# Antibody mutations at the interface with a FeoA-like protein

The target is a ferrous iron transporter FeoA-like domain-containing protein.

Target sequence: MTLLNELPIGATARVTGYSDRNDPSRRRLLSMGLTPGAVVTVTRRAPLGDPVELTLRGTALCLRREEARIVTVEPLTETLPA

Starting antibody Fv, numbered sequentially along each chain: VH: QVQLQESGPGLVKPSETLSLTCTVSGFSVSKYFWHWVRQAPGKGLEWLGVILLAEYTEYNTPFTSRLTISVDTSKNQFSLKLSSVTAADTAVYYCARASKKAFDHWGQGTLVTVSS VL: EIVLTQSPDFQSVTPKEKVTITCRASQSVHNNLHWYQQKPDQSPKLLIKHISDSASGIPSRFSGSGSGTDFTLTINSLEAEDAATYYCQQNLGLQGTFGQGTKLEIK

The predicted pose of the binder on its target:
Amino acid sequence: MTLLNELPIGATARVTGYSDRNDPSRRRLLSMGLTPGAVVTVTRRAPLGDPVELTLRGTALCLRREEARIVTVEPLTETLPA
Amino acid sequence: QVQLQESGPGLVKPSETLSLTCTVSGFSVSKYFWHWVRQAPGKGLEWLGVILLAEYTEYNTPFTSRLTISVDTSKNQFSLKLSSVTAADTAVYYCARASKKAFDHWGQGTLVTVSS
Amino acid sequence: EIVLTQSPDFQSVTPKEKVTITCRASQSVHNNLHWYQQKPDQSPKLLIKHISDSASGIPSRFSGSGSGTDFTLTINSLEAEDAATYYCQQNLGLQGTFGQGTKLEIK
Repeated sequence: MTLLNELPIGATARVTGYSDRNDPSRRRLLSMGLTPGAVVTVTRRAPLGDPVELTLRGTALCLRREEARIVTVEPLTETLPA
Repeated sequence: QVQLQESGPGLVKPSETLSLTCTVSGFSVSKYFWHWVRQAPGKGLEWLGVILLAEYTEYNTPFTSRLTISVDTSKNQFSLKLSSVTAADTAVYYCARASKKAFDHWGQGTLVTVSS
Repeated sequence: EIVLTQSPDFQSVTPKEKVTITCRASQSVHNNLHWYQQKPDQSPKLLIKHISDSASGIPSRFSGSGSGTDFTLTINSLEAEDAATYYCQQNLGLQGTFGQGTKLEIK
């Protein structure tokens, strides 16, 4: 299980859900389009890891580290031939 | 060896749909990131769009309403359709593979002319 | 939207010279900056990836440098076969963009 805040800059991933469904940020993040199946790319990360900027369908979103920690993702890495 | 080859009609009438196919050999189209890029005569490279995981697409903003990129995994191909073409869509069309964001393999390109 | 601006647009060059081409991004692209060579009537070819990492089979006279918003491609002792158009490209997100190109011709 990978959390959105764990992704390096330039990484692309698909949202799989939320690690804490009771977190007060969850509804707001869902309304911004961070829903299961959404594809995101991390484009900026401040030196302290806060905020995290990502793109979603060409739109920039900024998240607090605490918000990014509750979003579960599947990294979309390119597979090279063995 | 990974190879990409564009195919499709070289002449398309205005207002019709431009349709191209990229045949991929030596690698699965279900992996990596697959792109379309075009180049109008005497002009620079213009990125059109990408498909990944055989399902997710993103398009360059001016093309969002006219462009569709799709995959046929059984034929190991991905395709481009551009609707409502004009003379401004005359270009050489390239398909390309991205590995770790760099376009490391390109097709040879195919010229599509939009003309009456 | 990230815009890449190359300089110069065109340069007439002499063999054995050191040639530099610059690419400036309108905002930081971190290390997501790549360089391509395109000879007349050919497909683009990847030269340099991630600022400075040479692609397979690329002559050592080609090198890349820079960071953030300002990037340079250097040809250190130009050869006649290097006459081509050179493009920088960024794809920090999924939407890539190219610079307008720099054409090198032999004097």

All structures and outcomes here are computed rather than measured, with each mutant judged by how its predicted interface scores.

Mutant 1. Light-chain N32Y scores above the starting design. The asparagine, in CDR-L1, has no stable contact with the target. Tyrosine lies against target loop residues I9 and G10 and hydrogen-bonds to the I9 backbone, suggesting that its greater reach and hydroxyl-tipped ring suit this loop. This mutant becomes the baseline, the best design so far, on which further mutations are made.

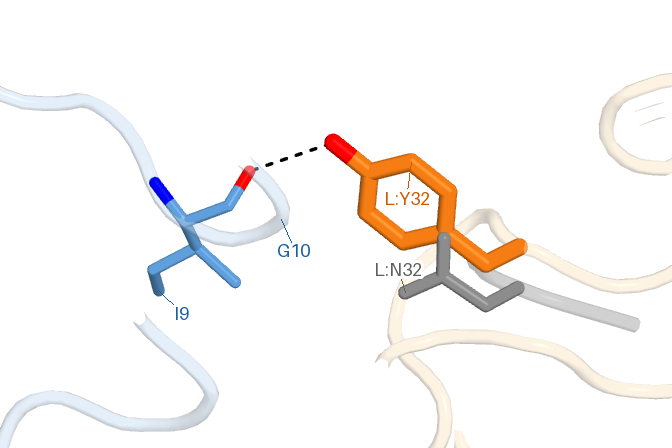
Light-chain N32Y beside target I9 and G10, with the old side chain gray, the new one orange and target residues blue. Dashes in these pictures mark polar contacts in a single prediction; some don't hold up in repeat predictions, and the text doesn't count them.

Mutant 2. Light-chain L92Y brings a large predicted loss. The CDR-L3 leucine rests against T43 on a target strand, whereas the tyrosine mutant cannot be placed with confidence. The ring may be too bulky for the site, although no reliable contacts are available to show this. Leucine stays.

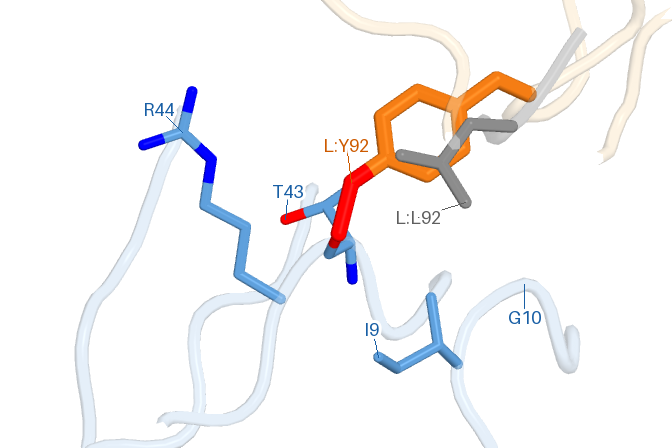
Light-chain L92Y with target I9, G10, T43 and R44.

Mutant 3. Light-chain L92K scores far below the baseline and is set aside. Leucine's contact with target T43 again gives way to an uncertain model. Lysine is flexible and charged, quite unlike tyrosine, so the two results together suggest a preference for a compact, nonpolar side chain.

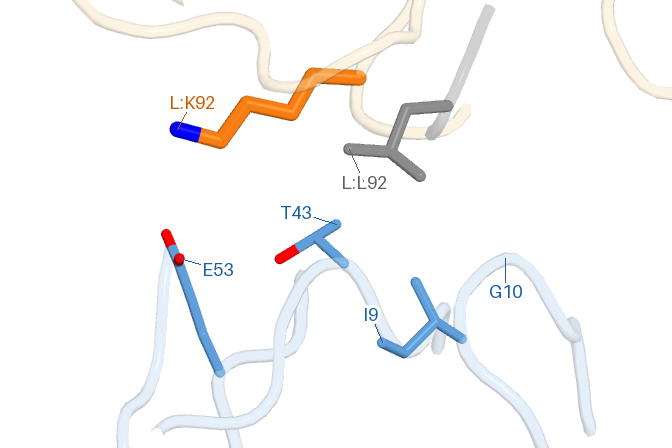
Light-chain L92K with target I9, G10, T43 and E53.

Mutant 4. Light-chain Y32R is expected to give a weaker binder. Arginine still touches target G10 but gives up both the packing and the backbone hydrogen bond at I9. Heavy-chain K101 also shifts its hydrogen bond from the target's G10 backbone to T12. Length alone apparently cannot replace the tyrosine, which is retained.

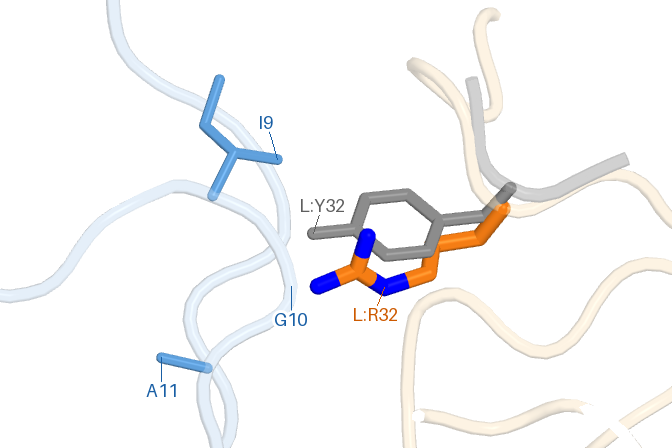
Light-chain Y32R with target I9, G10 and A11.

Mutant 5. Heavy-chain K101R is inferior by the score. The CDR-H3 lysine hydrogen-bonds to the backbone of target G10. Arginine keeps that bond, adds another to target T12, and engages target E78 through packing, a salt bridge and a hydrogen bond from its own backbone. Heavy-chain F33, however, loses contact with T12. That may offset the additions, but the contacts do not clearly explain the result. Lysine stays.

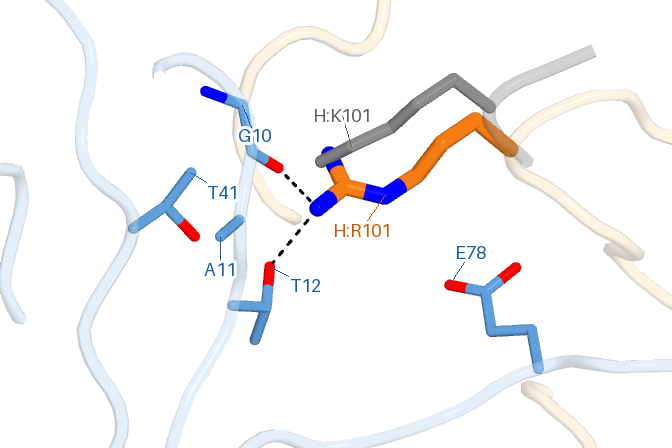
Heavy-chain K101R with target G10, A11, T12, T41 and E78.

Mutant 6. Heavy-chain F33W yields a predicted gain. In CDR-H1, phenylalanine touches target T12 and E78, while tryptophan keeps only T12. Elsewhere, heavy-chain K31 gains a backbone-to-backbone hydrogen bond with target T79, heavy-chain E55 a salt bridge with target R14, and heavy-chain Y56 a hydrogen bond to target R57. Although light-chain Y32 loses its packing against target I9, the larger ring may seat the heavy chain more favorably. The mutation joins the baseline.

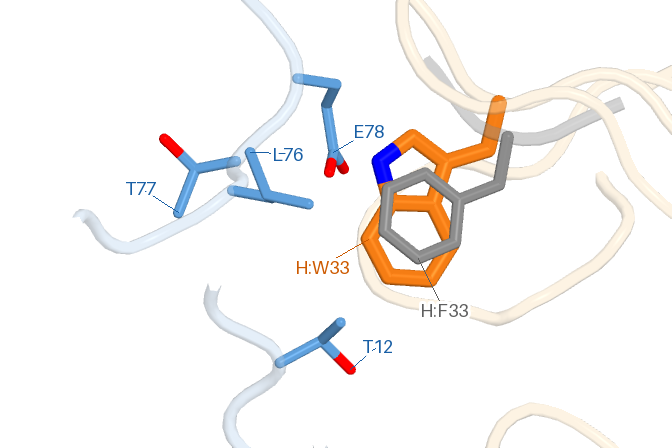
Heavy-chain F33W with target T12, L76, T77 and E78.

Mutant 7. Heavy-chain F27M is predicted to be tolerated, scoring about level with the baseline. The CDR-H1 phenylalanine lies against target L80 and P81, whereas methionine finds no lasting partner. Heavy-chain W33 gains contact with target E78, so either this compensates or the lost packing matters little. The mutation is not carried forward.

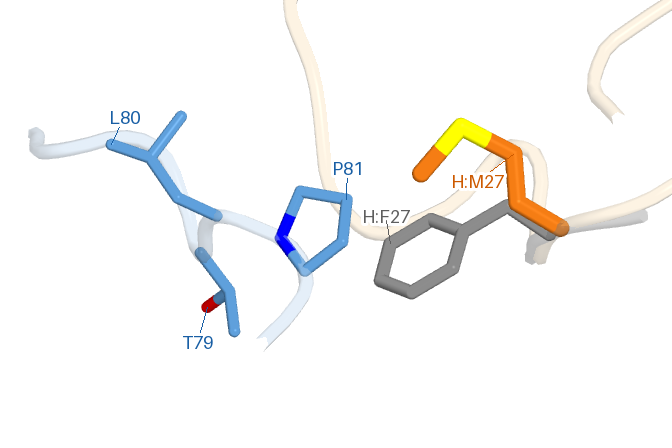
Heavy-chain F27M with target T79, L80 and P81.

Mutant 8. Heavy-chain Y32V is superior by the score and is adopted. This CDR-H1 tyrosine touches target E78, L80 and P81, but valine reaches only E78. Meanwhile, light-chain Y32 recovers its packing against target I9, and light-chain L94 eases away from target T12. The smaller side chain may let the antibody settle more favorably against the I9 loop.

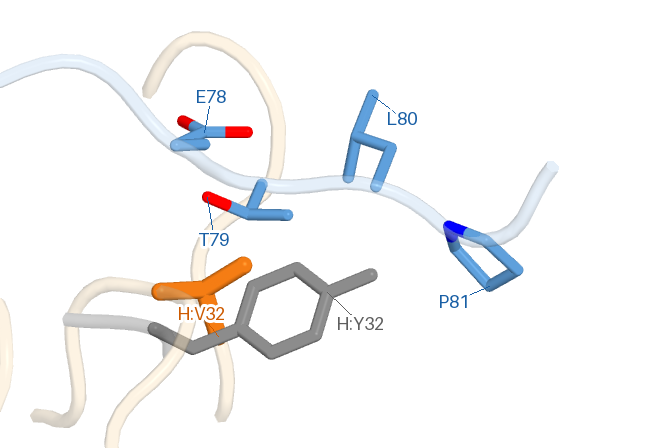
Heavy-chain Y32V with target E78, T79, L80 and P81.

Mutant 9. Light-chain L94R is predicted to be severely damaging. The CDR-L3 leucine only grazes target strand residues T12 and T41, yet with arginine there is no dependable bound arrangement. A long, charged side chain may be hard to accommodate beside these strands. The baseline is unchanged.

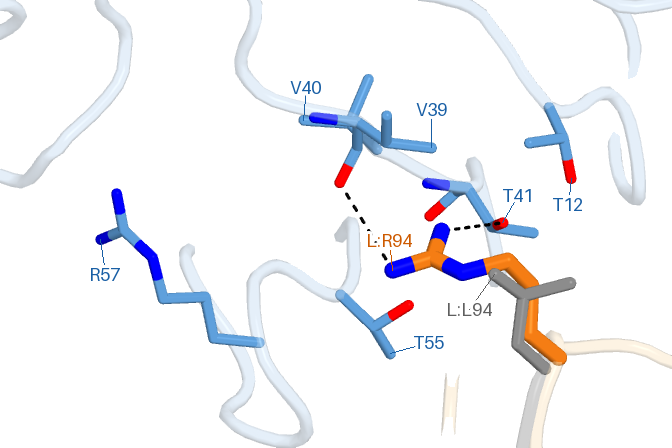
Light-chain L94R with target T12, V39, V40, T41, T55 and R57.

Mutant 10. Heavy-chain W34L is expected to give a stronger binder. Neither residue at this CDR-H1 position makes a persistent target contact, so the effect is probably indirect, perhaps through the shape of the loop. Heavy-chain W33 gains a hydrogen bond to the backbone of target L76, and heavy-chain R97 now meets target L80. Heavy-chain V32 and L53 lose their respective contacts with target E78 and T77. This mutant is the new baseline.

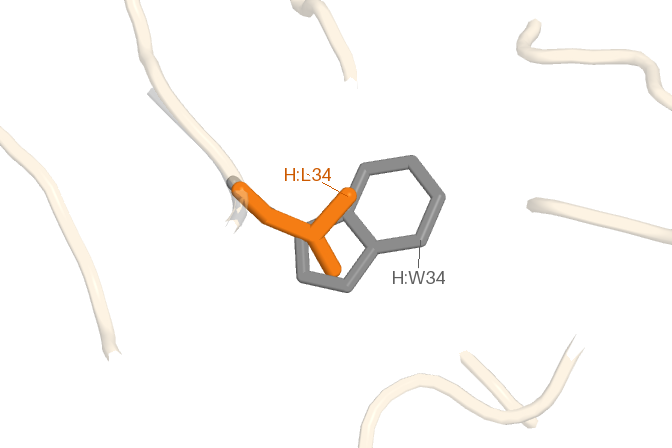
Heavy-chain W34L, with no target residue near enough to be drawn.

Mutant 11. Light-chain L92Q scores below the baseline. Glutamine touches target T43 as leucine does, but light-chain Y32 loses its packing against target I9, and the heavy-chain T57 backbone loses a hydrogen bond to target R57. Renewed contact between heavy-chain L53 and target T77 apparently does not compensate. Though milder than with tyrosine or lysine, the loss again suggests that compact, nonpolar leucine fits best, and it is kept.

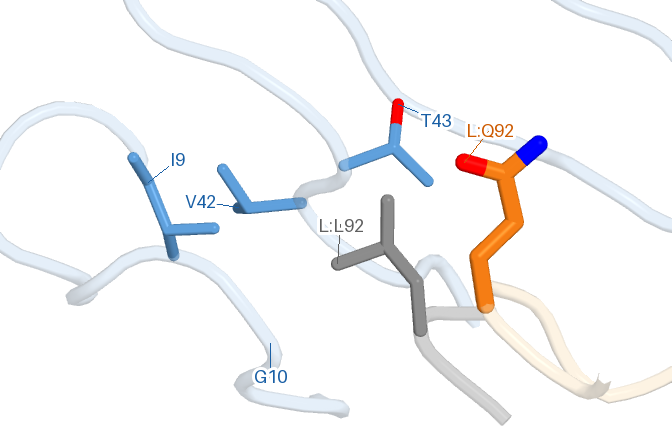
Light-chain L92Q with target I9, G10, V42 and T43.

Mutant 12. Heavy-chain K101N causes a large predicted loss and is discarded. Lysine's hydrogen bond to the target G10 backbone disappears, and asparagine, probably too short to reach, forms no stable replacement. Heavy-chain F27 also loses contact with target P81, and heavy-chain W33 loses its bond to target L76. Since arginine also scores lower, both the length and the shape of lysine seem to matter.

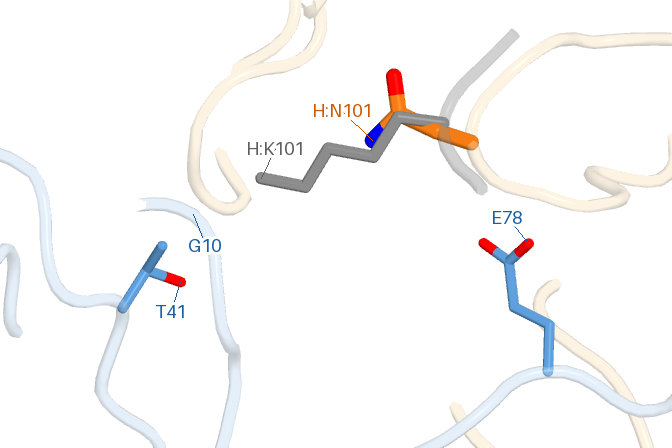
Heavy-chain K101N with target G10, T41 and E78.

Mutant 13. Heavy-chain K100R leaves the score essentially unchanged. Both residues hydrogen-bond to target E78 through the CDR-H3 backbone, which plausibly explains why exchanging one long, positive side chain for another has little effect. The baseline keeps lysine.

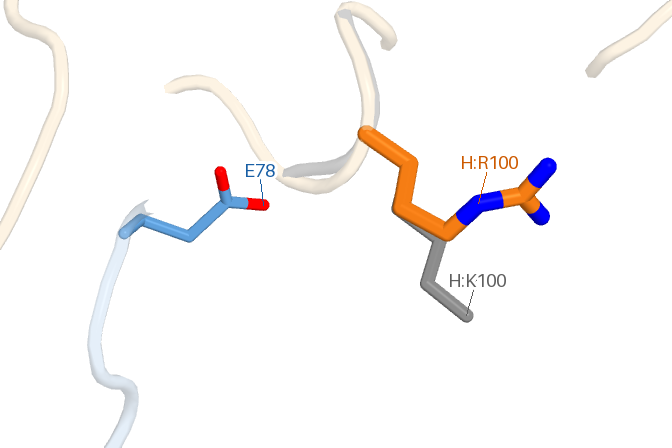
Heavy-chain K100R with target E78.

Mutant 14. Light-chain L94F is far inferior by the score. Where leucine only brushes target T12 and T41, phenylalanine presses against T12 and V39, and heavy-chain Y56 loses its hydrogen bond to target R57. Together with the arginine result, this suggests that extra bulk disturbs the surrounding interface even when it adds local contact. Leucine remains.

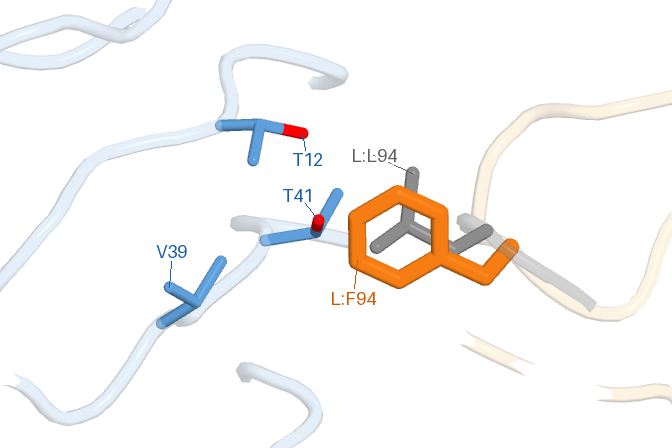
Light-chain L94F with target T12, V39 and T41.

Mutant 15. Light-chain Y32N, a return to the starting residue, is expected to give a much weaker binder. Tyrosine's packing against target I9 and G10 and its bond to the I9 backbone dwindle to a glancing contact with G10, while light-chain L94 closes on target T12. The grip on this loop appears to remain important after the heavy-chain changes, and tyrosine is retained.

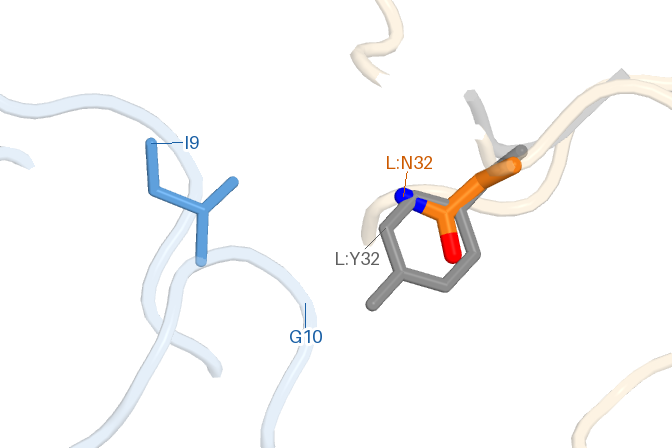
Light-chain Y32N with target I9 and G10.

Mutant 16. Heavy-chain L53Q scores far below the baseline. The CDR-H2 leucine makes a nonpolar contact with target L76, which glutamine exchanges for a hydrogen bond to the target T77 backbone. Heavy-chain W33 gains contact with target E78 but loses its bond to the L76 backbone. The new polar interaction probably cannot repay what is lost around L76. Leucine stays.

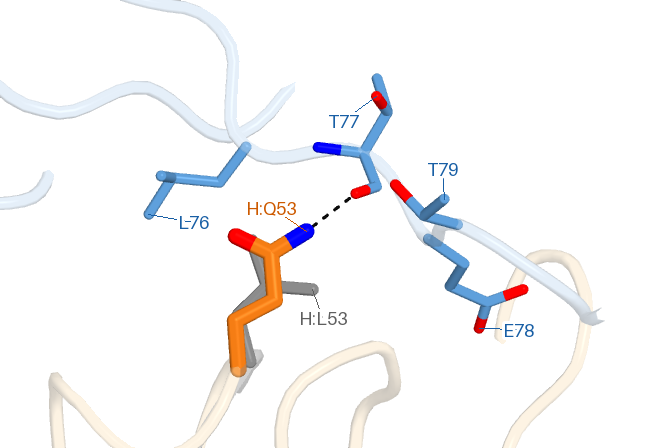
Heavy-chain L53Q with target L76, T77, E78 and T79.

The best design overall is mutant 10, which combines light-chain N32Y with heavy-chain Y32V+F33W+W34L. It scores far above the starting design, and its interface is predicted with confidence.

Final sequences: VH: QVQLQESGPGLVKPSETLSLTCTVSGFSVSKVWLHWVRQAPGKGLEWLGVILLAEYTEYNTPFTSRLTISVDTSKNQFSLKLSSVTAADTAVYYCARASKKAFDHWGQGTLVTVSS VL: EIVLTQSPDFQSVTPKEKVTITCRASQSVHNYLHWYQQKPDQSPKLLIKHISDSASGIPSRFSGSGSGTDFTLTINSLEAEDAATYYCQQNLGLQGTFGQGTKLEIK

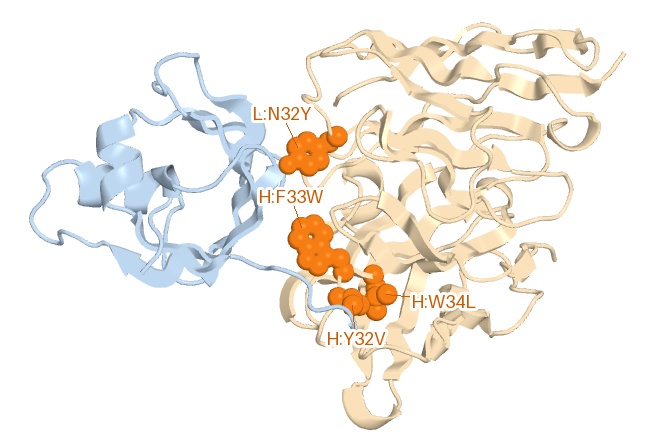
The whole final complex, with the target pale blue, the antibody pale orange and side chains that differ from the start as orange spheres.

The predictions favor side chains that reach the backbone of the target's I9–G10 loop: tyrosine at light-chain 32 and lysine at heavy-chain 101. Asparagine and arginine score lower at both positions. Nonpolar leucine is favored at light-chain 92, against target T43, and at heavy-chain 53, against target L76.

In CDR-H1, the models prefer tryptophan at heavy-chain 33, spanning target T12 and L76, flanked by the smaller valine at 32 and leucine at 34. Polar links from heavy-chain K31 to target T79, heavy-chain E55 to target R14, and heavy-chain Y56 and T57 to target R57 accompany this arrangement, though no mutant tests them individually. There is some latitude at heavy-chain 27, which accepts methionine, and heavy-chain 100, which accepts arginine.

The predictions argue against glutamine at heavy-chain 53, polar or bulky replacements at light-chain 92, and larger side chains at light-chain 94, where leucine's slight contact is preferred. They also caution against gaining a local contact at the expense of the fit elsewhere in the interface.